Minibinder design against a bacterial LUD domain-containing protein

Target sequence: MKEKILADFHRKRAGRVIENMKRRNIDGAYFPDRRGAISHICGLIPAGSTVGLGGSVTIVESGLVDALRGLDAKLLDRYKDGVSPEEVFEMRRRGMTADVFIASCNAISYDGRLVNQDGLGNRVGGIIFGPEKVILMAGMNKLVPTVEDGARRIKEYVAPLNSVRFGADTPCARTGFCDDAACFPPSRICNQLTIIEASAAPGRITVVLVGEELGF

Starting binder, 92 residues: PLSRRERLREQARALKREAMHAMRAQRGGGGDDPLEVKRSYRASNSSSKSRRENADIDFWIWFYLRQAARLLREIGADDSDEDYAQIERLLS

The two are predicted to dock like this:
């Protein structure tokens, strides 16, 4: 009963957000579970494409990377065994000119704007410009009322949790709470905040919403 | 006030400390000796599963050390410079 109510709730919310994104030239799709979403994403990738990855817990833990490895595609797979950090860095750079760039999204406002926070910058960079096609996978836990709420969710929850996971020497990794005024390089990993309000290229960005919680 | 050369060296040392902190946070241990900290981290990160789980951490450790090395090269450091030599050993 709870699961059926939640599924219906997610479908309704996703429908409205997808309509709003469409007005902004951002395509959207909704799937009740990750298996359908991953199958759909794989179907959007032309054979022989170079595929770049904007890393996140979402794309690794969902099984998406594993599915991408099965495609007739040139995957810049920084997660495979034996890849050195130097190779990872070059793959991150090459990803900025990939045919398809795949990443997560930190927050999506009800009115269809995309909010992302990054440390190195290659994930938000690839979403903003370079790759011909961008596919974002996001759980329904990423929906927020406003872009301001998205930024707050990131600083209050997502970034501190990632900093704890990473073992960063930051206030939030030590206490669980952001203290932005005291957080600076080299330890700081919240270095770019981006808000995408629309796309100049219709269909360049596709957001695939999943009726599950994915990532943080 | 620190000269540019002194400031860049301190920035490089701060980046090295950040890499060391990340390694220690993963239960690497090794006290204050950077090479022992690296050895302990590598031992704790030896399985295929650990390496996949720590891939982002490994990258950032490398990135910090690479930036530290770059700053030291900018002030003319080579293999005879003790800071630079230690950074290069950590990268290897």
């Amino acid at each position: 009963m709870k699961e059926k109510i939640l599924a219906d709730f997610h479908r309704k919310r996703a429908g409205r957000v997808i309509e709003n994104m469409k007005r902004r030239n951002i395509d959207g799709a909704y799937f009740p579970d990750r298996r359908g979403a991953i199958s759909h994403i794989c179907g959007l990738i032309p054979a022989g494409s170079t595929v770049g990855l904007g890393g996140s817990v979402t794309i690794v833990e969902s099984g998406l990377v594993d599915a991408l490895r099965g495609l007739d595609a040139k995957l810049l797979d920084r997660y495979k065994d034996g890849v050195s950090p130097e190779e990872v860095f070059e793959m991150r750079r090459r990803g900025m000119t990939a045919d398809v760039f795949i990443a997560s999204c930190n927050a999506i406002s009800y009115d269809g704007r995309l909010v992302n926070q990054d440390g190195l910058g290659n994930r938000v960079g690839g979403i903003i410009f370079g790759p011909e096609k961008v596919i974002l996978m996001a759980g329904m836990n990423k929906l927020v009322p406003t872009v301001e709420d998205g930024a707050r969710r990131i600083k209050e929850y997502v970034a501190p949790l990632n900093s704890v996971r990473f073992g960063a020497d930051t206030p939030c990794a030590r206490t669980g709470f952001c203290d932005d005024a005291a957080c600076f390089p080299p330890s700081r990993i919240c270095n770019q905040l981006t808000i995408i309000e629309a796309s100049a290229a219709p269909g360049r960005i596709t957001v695939v919403l999943v009726g599950e919680e994915l990532g943080f | 006030p620190l000269s540019r050369r002194e400031r860049l060296r301190e920035q490089a040392r701060a980046l090295k400390r950040e890499a060391m902190h990340a390694m220690r946070a993963q239960r690497g241990g090794g006290g204050d000796d950077p090479l022992e900290v690296k050895r302990s981290y590598r031992a704790s990160n030896s399985s295929s599963k650990s390496r996949r789980e720590n891939a982002d951490i490994d990258f950032w450790i490398w990135f910090y050390l690479r930036q530290a090395a770059r700053l030291l090269r900018e002030i003319g450091a080579d293999d005879s410079d003790e800071d630079y030599a230690q950074i290069e050993r950590l990268l290897s």

The site combined a helical stretch of the target (P85, F89, R92), a patch around L120 and F166, and loops carrying Y79, D81, D169 and P186. The binder's first helix lay along target G167, D169 and P186, while its third presented F59, W60, W62 and F63 to the largely nonpolar surface from P85 to F166. All structures and binding outcomes here were computed, not measured. Each round began from the working design, the best so far, and was compared with it.

Round 1. The binder changed from S to A at position 48 and I to L at 57. S48 had grazed target D81, and I57 had rested on target F166. The pair was predicted to be harmless but was not kept. A48 still grazed D81, while L57 drew back from F166, suggesting that a snug fit there was dispensable.

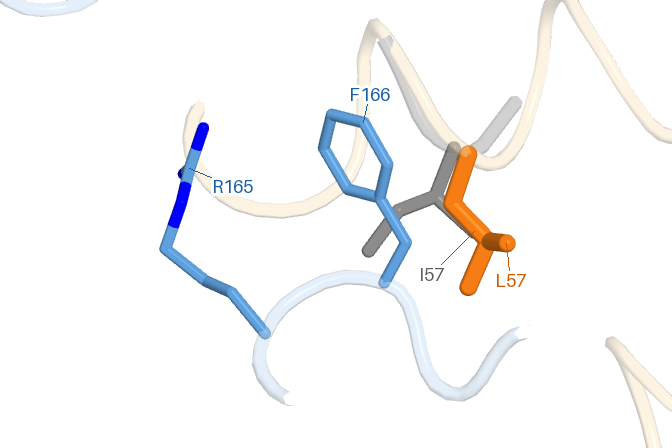
I to L at position 57 beside target R165 and F166, with the old side chain gray, the new one orange and target residues blue. In every panel, a dashed line is a polar contact in that particular model; only those that persist from model to model count as bonds in the text.

Round 2. L became Y at position 15, where it had lain against target P186, and R became L at 52, where it had only brushed target Y79. This was a better predicted binder and became the working design. Y15 stayed on P186, L52 settled against Y79, and binder Y64 reached target F166. Aromatic rings suit proline and leucine suits a tyrosine face, so either change could have contributed.

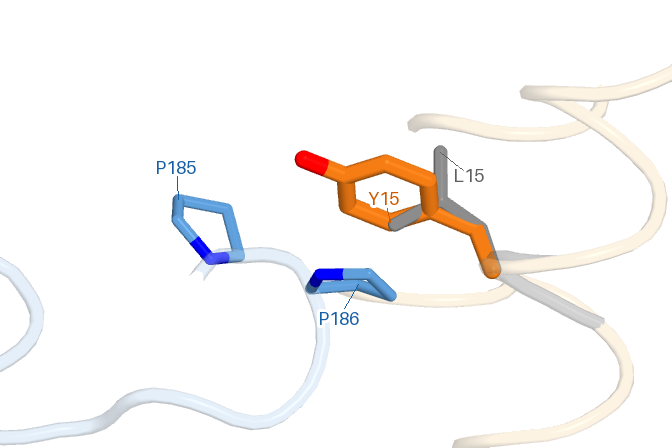
L to Y at position 15, with target P185 and P186.

Round 3. The changes were E to D at position 18, A to G at 55 and I to V at 57. E18 had touched target P186 and S187 and hydrogen-bonded to the D169 backbone, close to that residue's like charge. A55 had contacted target Y79, and I57 target F166. Predicted binding was about the same, so nothing was kept. D18 bonded to S187 instead but remained near D169, presumably preserving any repulsion. G55 left Y79, and V57 stayed on F166.

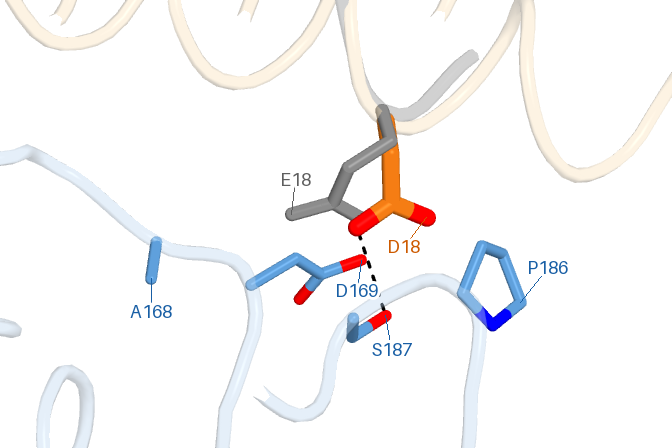
E to D at position 18, with target D169, P186 and S187.

Round 4. Y went back to L at position 15, with R to S at 27 and W to F at 60. Y15 had touched target P186, R27 had no steady partner, and W60 had covered target G119, L120 and F166. The set was predicted to be harmless and was left behind. L15 held P186, and F60 lost only G119. Tolerance of the reversal hinted that L52 had mattered more in round 2, though the accompanying changes left this uncertain.

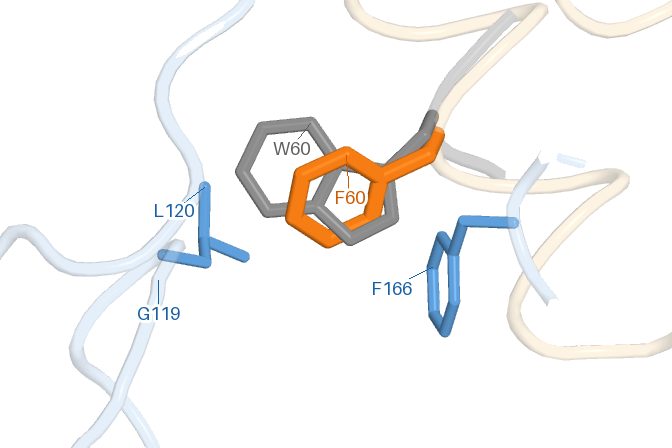
W to F at position 60, with target G119, L120 and F166.

Round 5. This round tried A to W at position 14, E to S at 18 and R to L at 66. A14 and E18 had both met target P186, E18 also bonding to the D169 backbone, and R66 had skimmed target F89. The variant was predicted to bind about as well, and the working design stood. W14 lay on P186, S18 only grazed that loop, and L66 lost F89. Removing the charge near D169 brought no evident net benefit here.

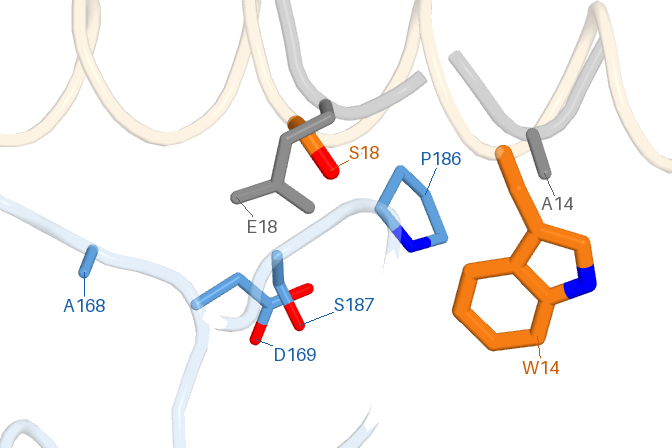
E to S at position 18 and A to W at 14, with target D169, P186 and S187.

Round 6. Y changed to F at position 15, against target P186, and S to T at 48, at the edge of target D81. Neither was kept, the pair being predicted to be harmless. Both positions retained their contacts, so the tyrosine hydroxyl seemed unnecessary.

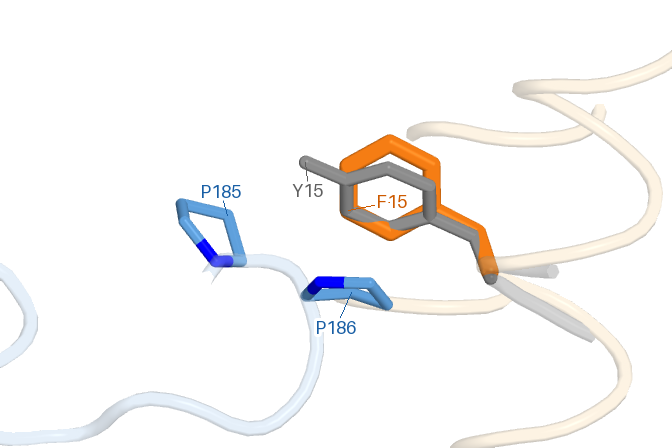
Y to F at position 15, with target P185 and P186.

Round 7. The changes were Y to Q at position 15, S to V at 48 and R to H at 66. Y15 had rested on target P186, while S48 and R66 had lightly touched target D81 and F89, respectively. The result was a poorer predicted binder and was dropped. Q15 barely reached P186, V48 still grazed D81, and H66 lost F89. Since L and F had served at 15, losing nonpolar cover over the proline was a plausible cause, though not an isolated one.

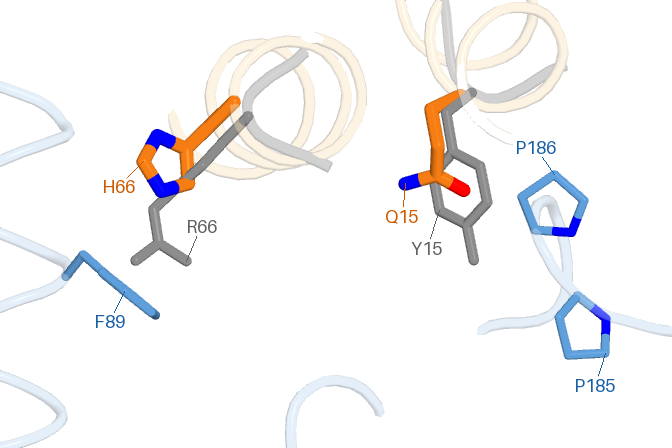
Y to Q at position 15 and R to H at 66, with target F89, P185 and P186.

Round 8. L became M at position 52 and E became K at 53. L52 had leaned on target Y79, and E53 had brushed target R165. Predicted binding hardly moved, and the working design stayed. M52 touched both Y79 and target V60, apparently an adequate substitute for leucine. K53 remained marginal to R165, perhaps explaining why reversing the charge was tolerated.

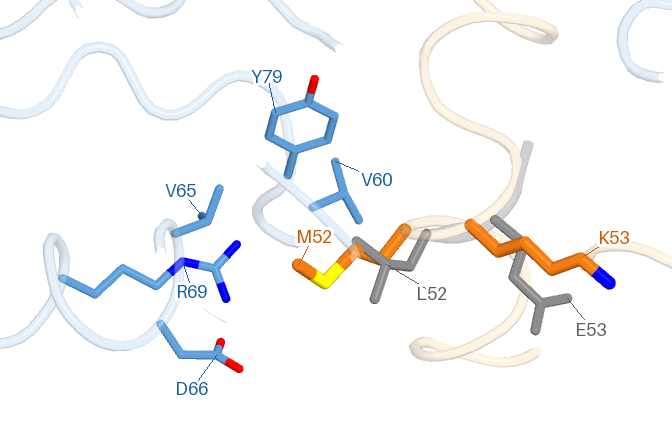
L to M at position 52 and E to K at 53, with target residues including V60 and Y79.

Round 9. D changed to S at position 58 and F to L at 59. D58 had grazed target P85, whereas F59 had nestled among target V88, F89, R92 and L120. The pair was predicted to be harmful and was discarded. S58 still grazed P85, and L59 kept the old neighbors and added P85, so these contacts did not explain the loss. A flat ring may have filled the space better.

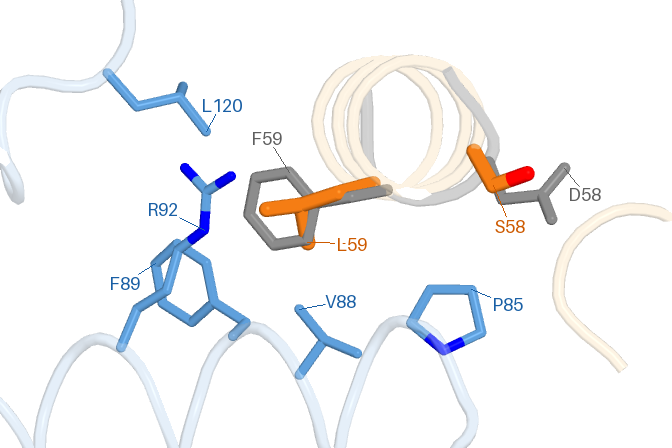
F to L at position 59 and D to S at 58, with target P85, V88, F89, R92 and L120.

Round 10. The binder took E to A at position 18, S to P at 48 and I to A at 57. E18 had sat by target D169, P186 and S187, S48 had skimmed target D81, and I57 had touched target F166. Together the changes were predicted to be helpful, and all were carried forward. A18 rested on P186, P48 closed against D81, and A57 still met F166. Binder L52 reached target V60, and binder D56 switched its salt bridge from target R92 to R165. Alanine, which favors helices, may have helped at 18 by shedding the charge while keeping the proline contact that serine had weakened, but no change was tested alone.

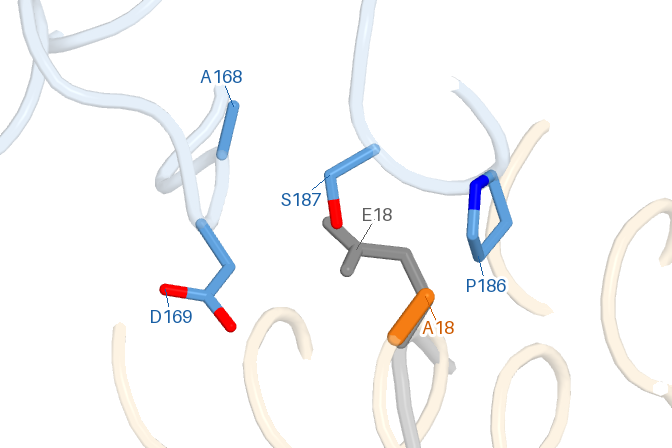
E to A at position 18, with target D169, P186 and S187.

Round 11. H went to W at position 21 and A to P at 57. H21 had lain on target D169 and bonded to the G167 backbone, and A57 had touched target F166. This variant was predicted to bind worse and was not kept. W21 preserved the histidine's contacts, but P57 pulled away from F166. Salt bridges from binder R51 to target D81 and binder D56 to target R165 vanished, as did binder Y64's bond to target P186. Proline may have distorted the third helix.

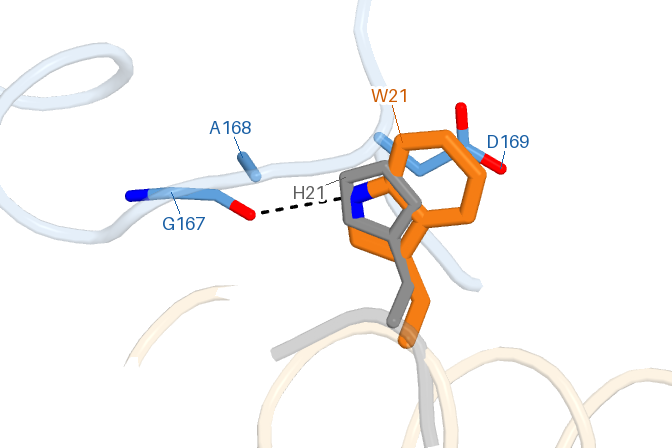
H to W at position 21, with target G167, A168 and D169.

Round 12. The changes were H to Q at position 21, R to H at 51, D to K at 56 and Y to W at 64. H21 and Y64 had bonded to the target backbone at G167 and P186, while R51 and D56 had paired with target D81 and R165. A poorer predicted binder resulted, and the working design stood. Q21 lost its bond, and both salt bridges disappeared, although W64 kept its bond and spread onto target F166 and S187. Lost charge pairing, with K56 now in an arginine-rich region, was a likely contributor.

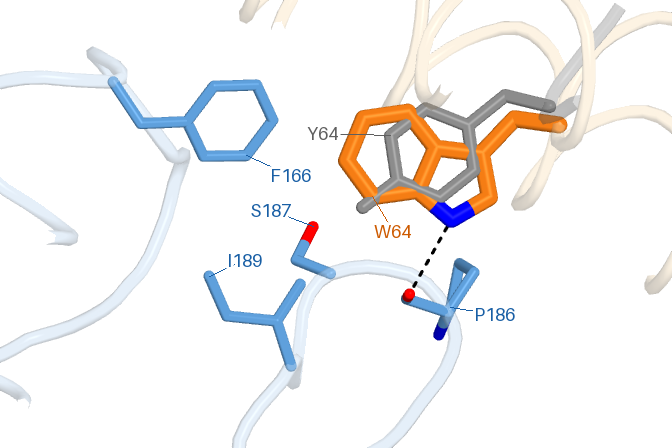
Y to W at position 64, with target F166, P186, S187 and I189.

Round 13. This round combined K to V at position 16, Q to L at 26, R to K at 42 and Y to R at 64. K16 and R42 had no steady target partners. Q26 had bonded to the target's F166 backbone, and Y64 had rested on and bonded to target P186. The combination was predicted to bind better and became the working design. V16 and K42 stayed clear, L26 lay against F166 and G167, and R64 bonded to the backbones of P186 and S187. Binder D56 regained target R92, and binder W62 bonded to target E86. Nonpolar cover on F166 and arginine's ability to donate hydrogen bonds offered likely, but inseparable, explanations.

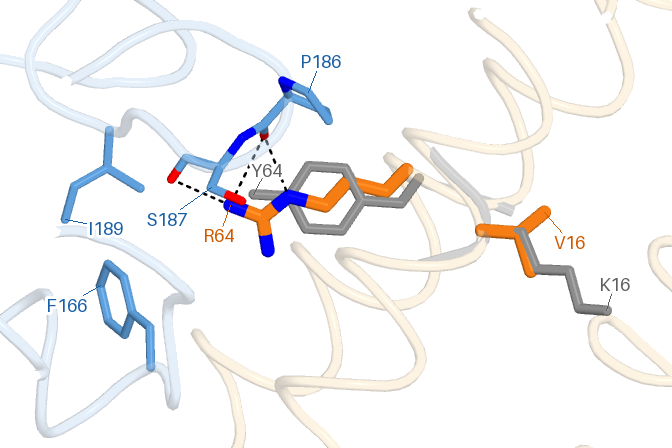
Y to R at position 64 and K to V at 16, with target F166, P186 and S187.

Round 14. E became A at position 53, where it had grazed target R165, and L became M at 91, which had no steady target contact. The pair was predicted to be harmless and was not adopted. Contacts at both positions stayed as they were, consistent with peripheral roles.

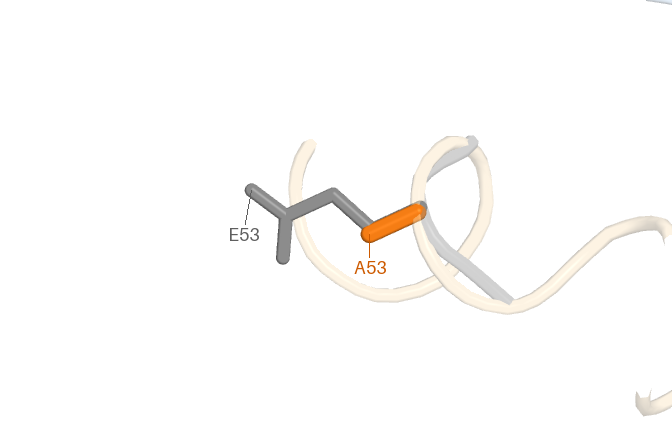
E to A at position 53, with no target residue close enough to be drawn.

Round 15. E to A at position 53, near target R165, was paired with W to L at 60, where the ring had covered target G119, L120 and F166. Predicted binding was similar, so the working design remained. A53 lost its light contact, L60 retained only F166, and binder D56 picked up target Y79. As in round 4, a smaller nonpolar residue seemed sufficient at 60.

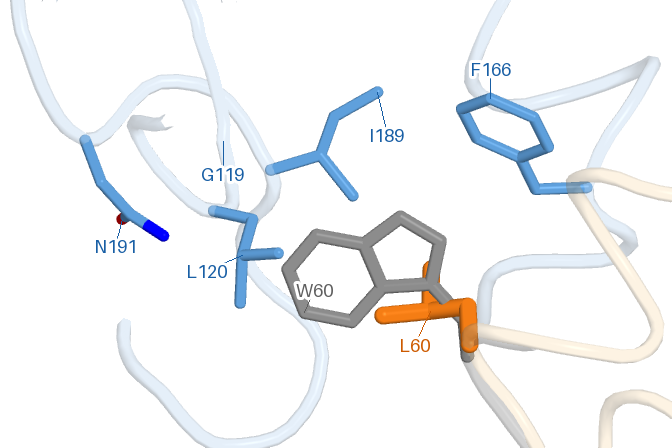
W to L at position 60, with target G119, L120 and F166.

Round 16. The changes were A to S at position 22, F to W at 63 and L to M at 91. A22 had brushed target F166 and G167, F63 had contacted target F89 and L120, and L91 had no steady partner. The set was predicted to be harmless, and none of it was kept. S22 bonded to the G167 backbone, W63 held L120 but lost F89, and M91 stayed clear. The gain and loss may have offset each other.

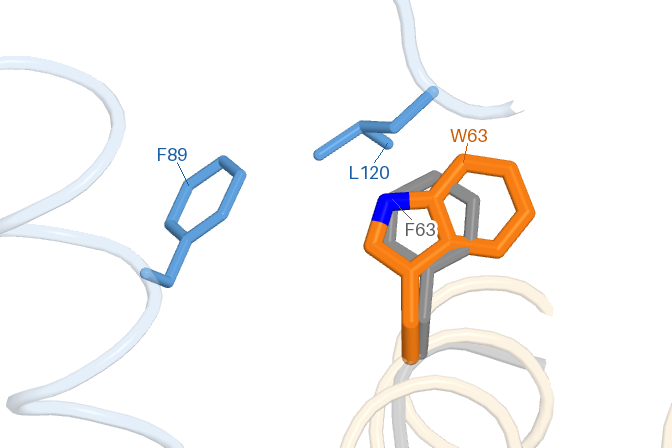
F to W at position 63, with target F89 and L120.

Round 17. Y changed to M at position 15, A to G at 18, H to F at 21 and F to L at 59. Y15 and A18 had rested on target P186, H21 on target D169, and F59 among target V88, F89, R92 and L120. The changes were predicted to be harmful and were dropped. M15 held P186, G18 lost it, F21 added target A168, and L59 again added target P85. Binder D56 lost target R92, and binder W62 lost its bond to target E86. Glycine's flexibility or the missing ring at 59 could have been responsible.

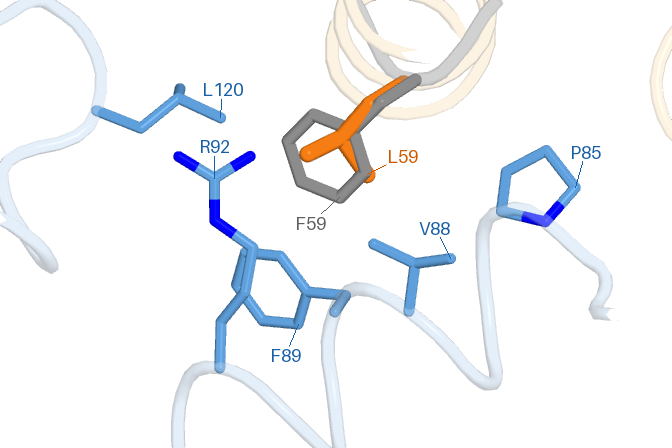
F to L at position 59, with target P85, V88, F89, R92 and L120.

The best design overall came from round 13 and also carried the changes from rounds 2 and 10. It was predicted to bind far better than the start, with a confidently modelled interface.

Final binder: PLSRRERLREQARAYVRAAMHAMRALRGGGGDDPLEVKRSYKASNSSPKSRLENADADFWIWFRLRQAARLLREIGADDSDEDYAQIERLLS

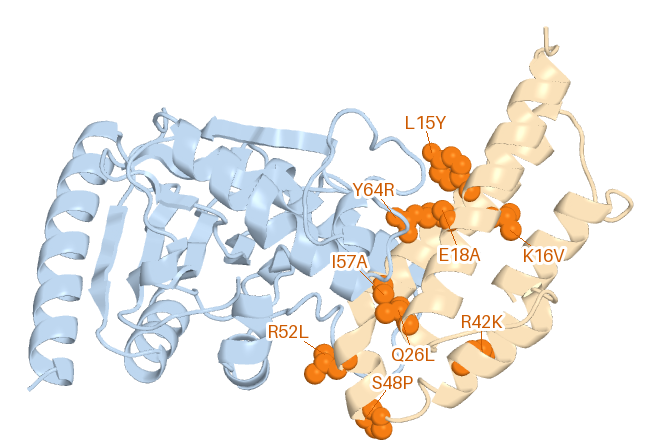
The whole final complex, with the target pale blue, the binder pale orange and side chains that differ from the start as orange spheres.

The predictions favored a nonpolar core on the binder's third helix: F59, W62 and F63 around target F89, W60 over target L120 and F166, and L or M at 52 against target V60 and Y79. Position 60 also accepted F or L, and 63 accepted W. Around target P186, they favored a sizable nonpolar or aromatic residue at binder position 15, alanine at 18 and a backbone hydrogen-bond donor such as arginine at 64. Binder L26 and A57 covered target F166, and binder P48 came with a favorable set. Charges were best kept complementary, with binder R51 facing target D81 and binder D56 facing target R78, R92 and R165.

The predictions argued for avoiding Q at binder position 15, G at 18, P at 57, L at 59, loss of the charge pairs at 51 and 56, and replacement of H21. Each appeared only alongside other changes, so these cautions remained inferences.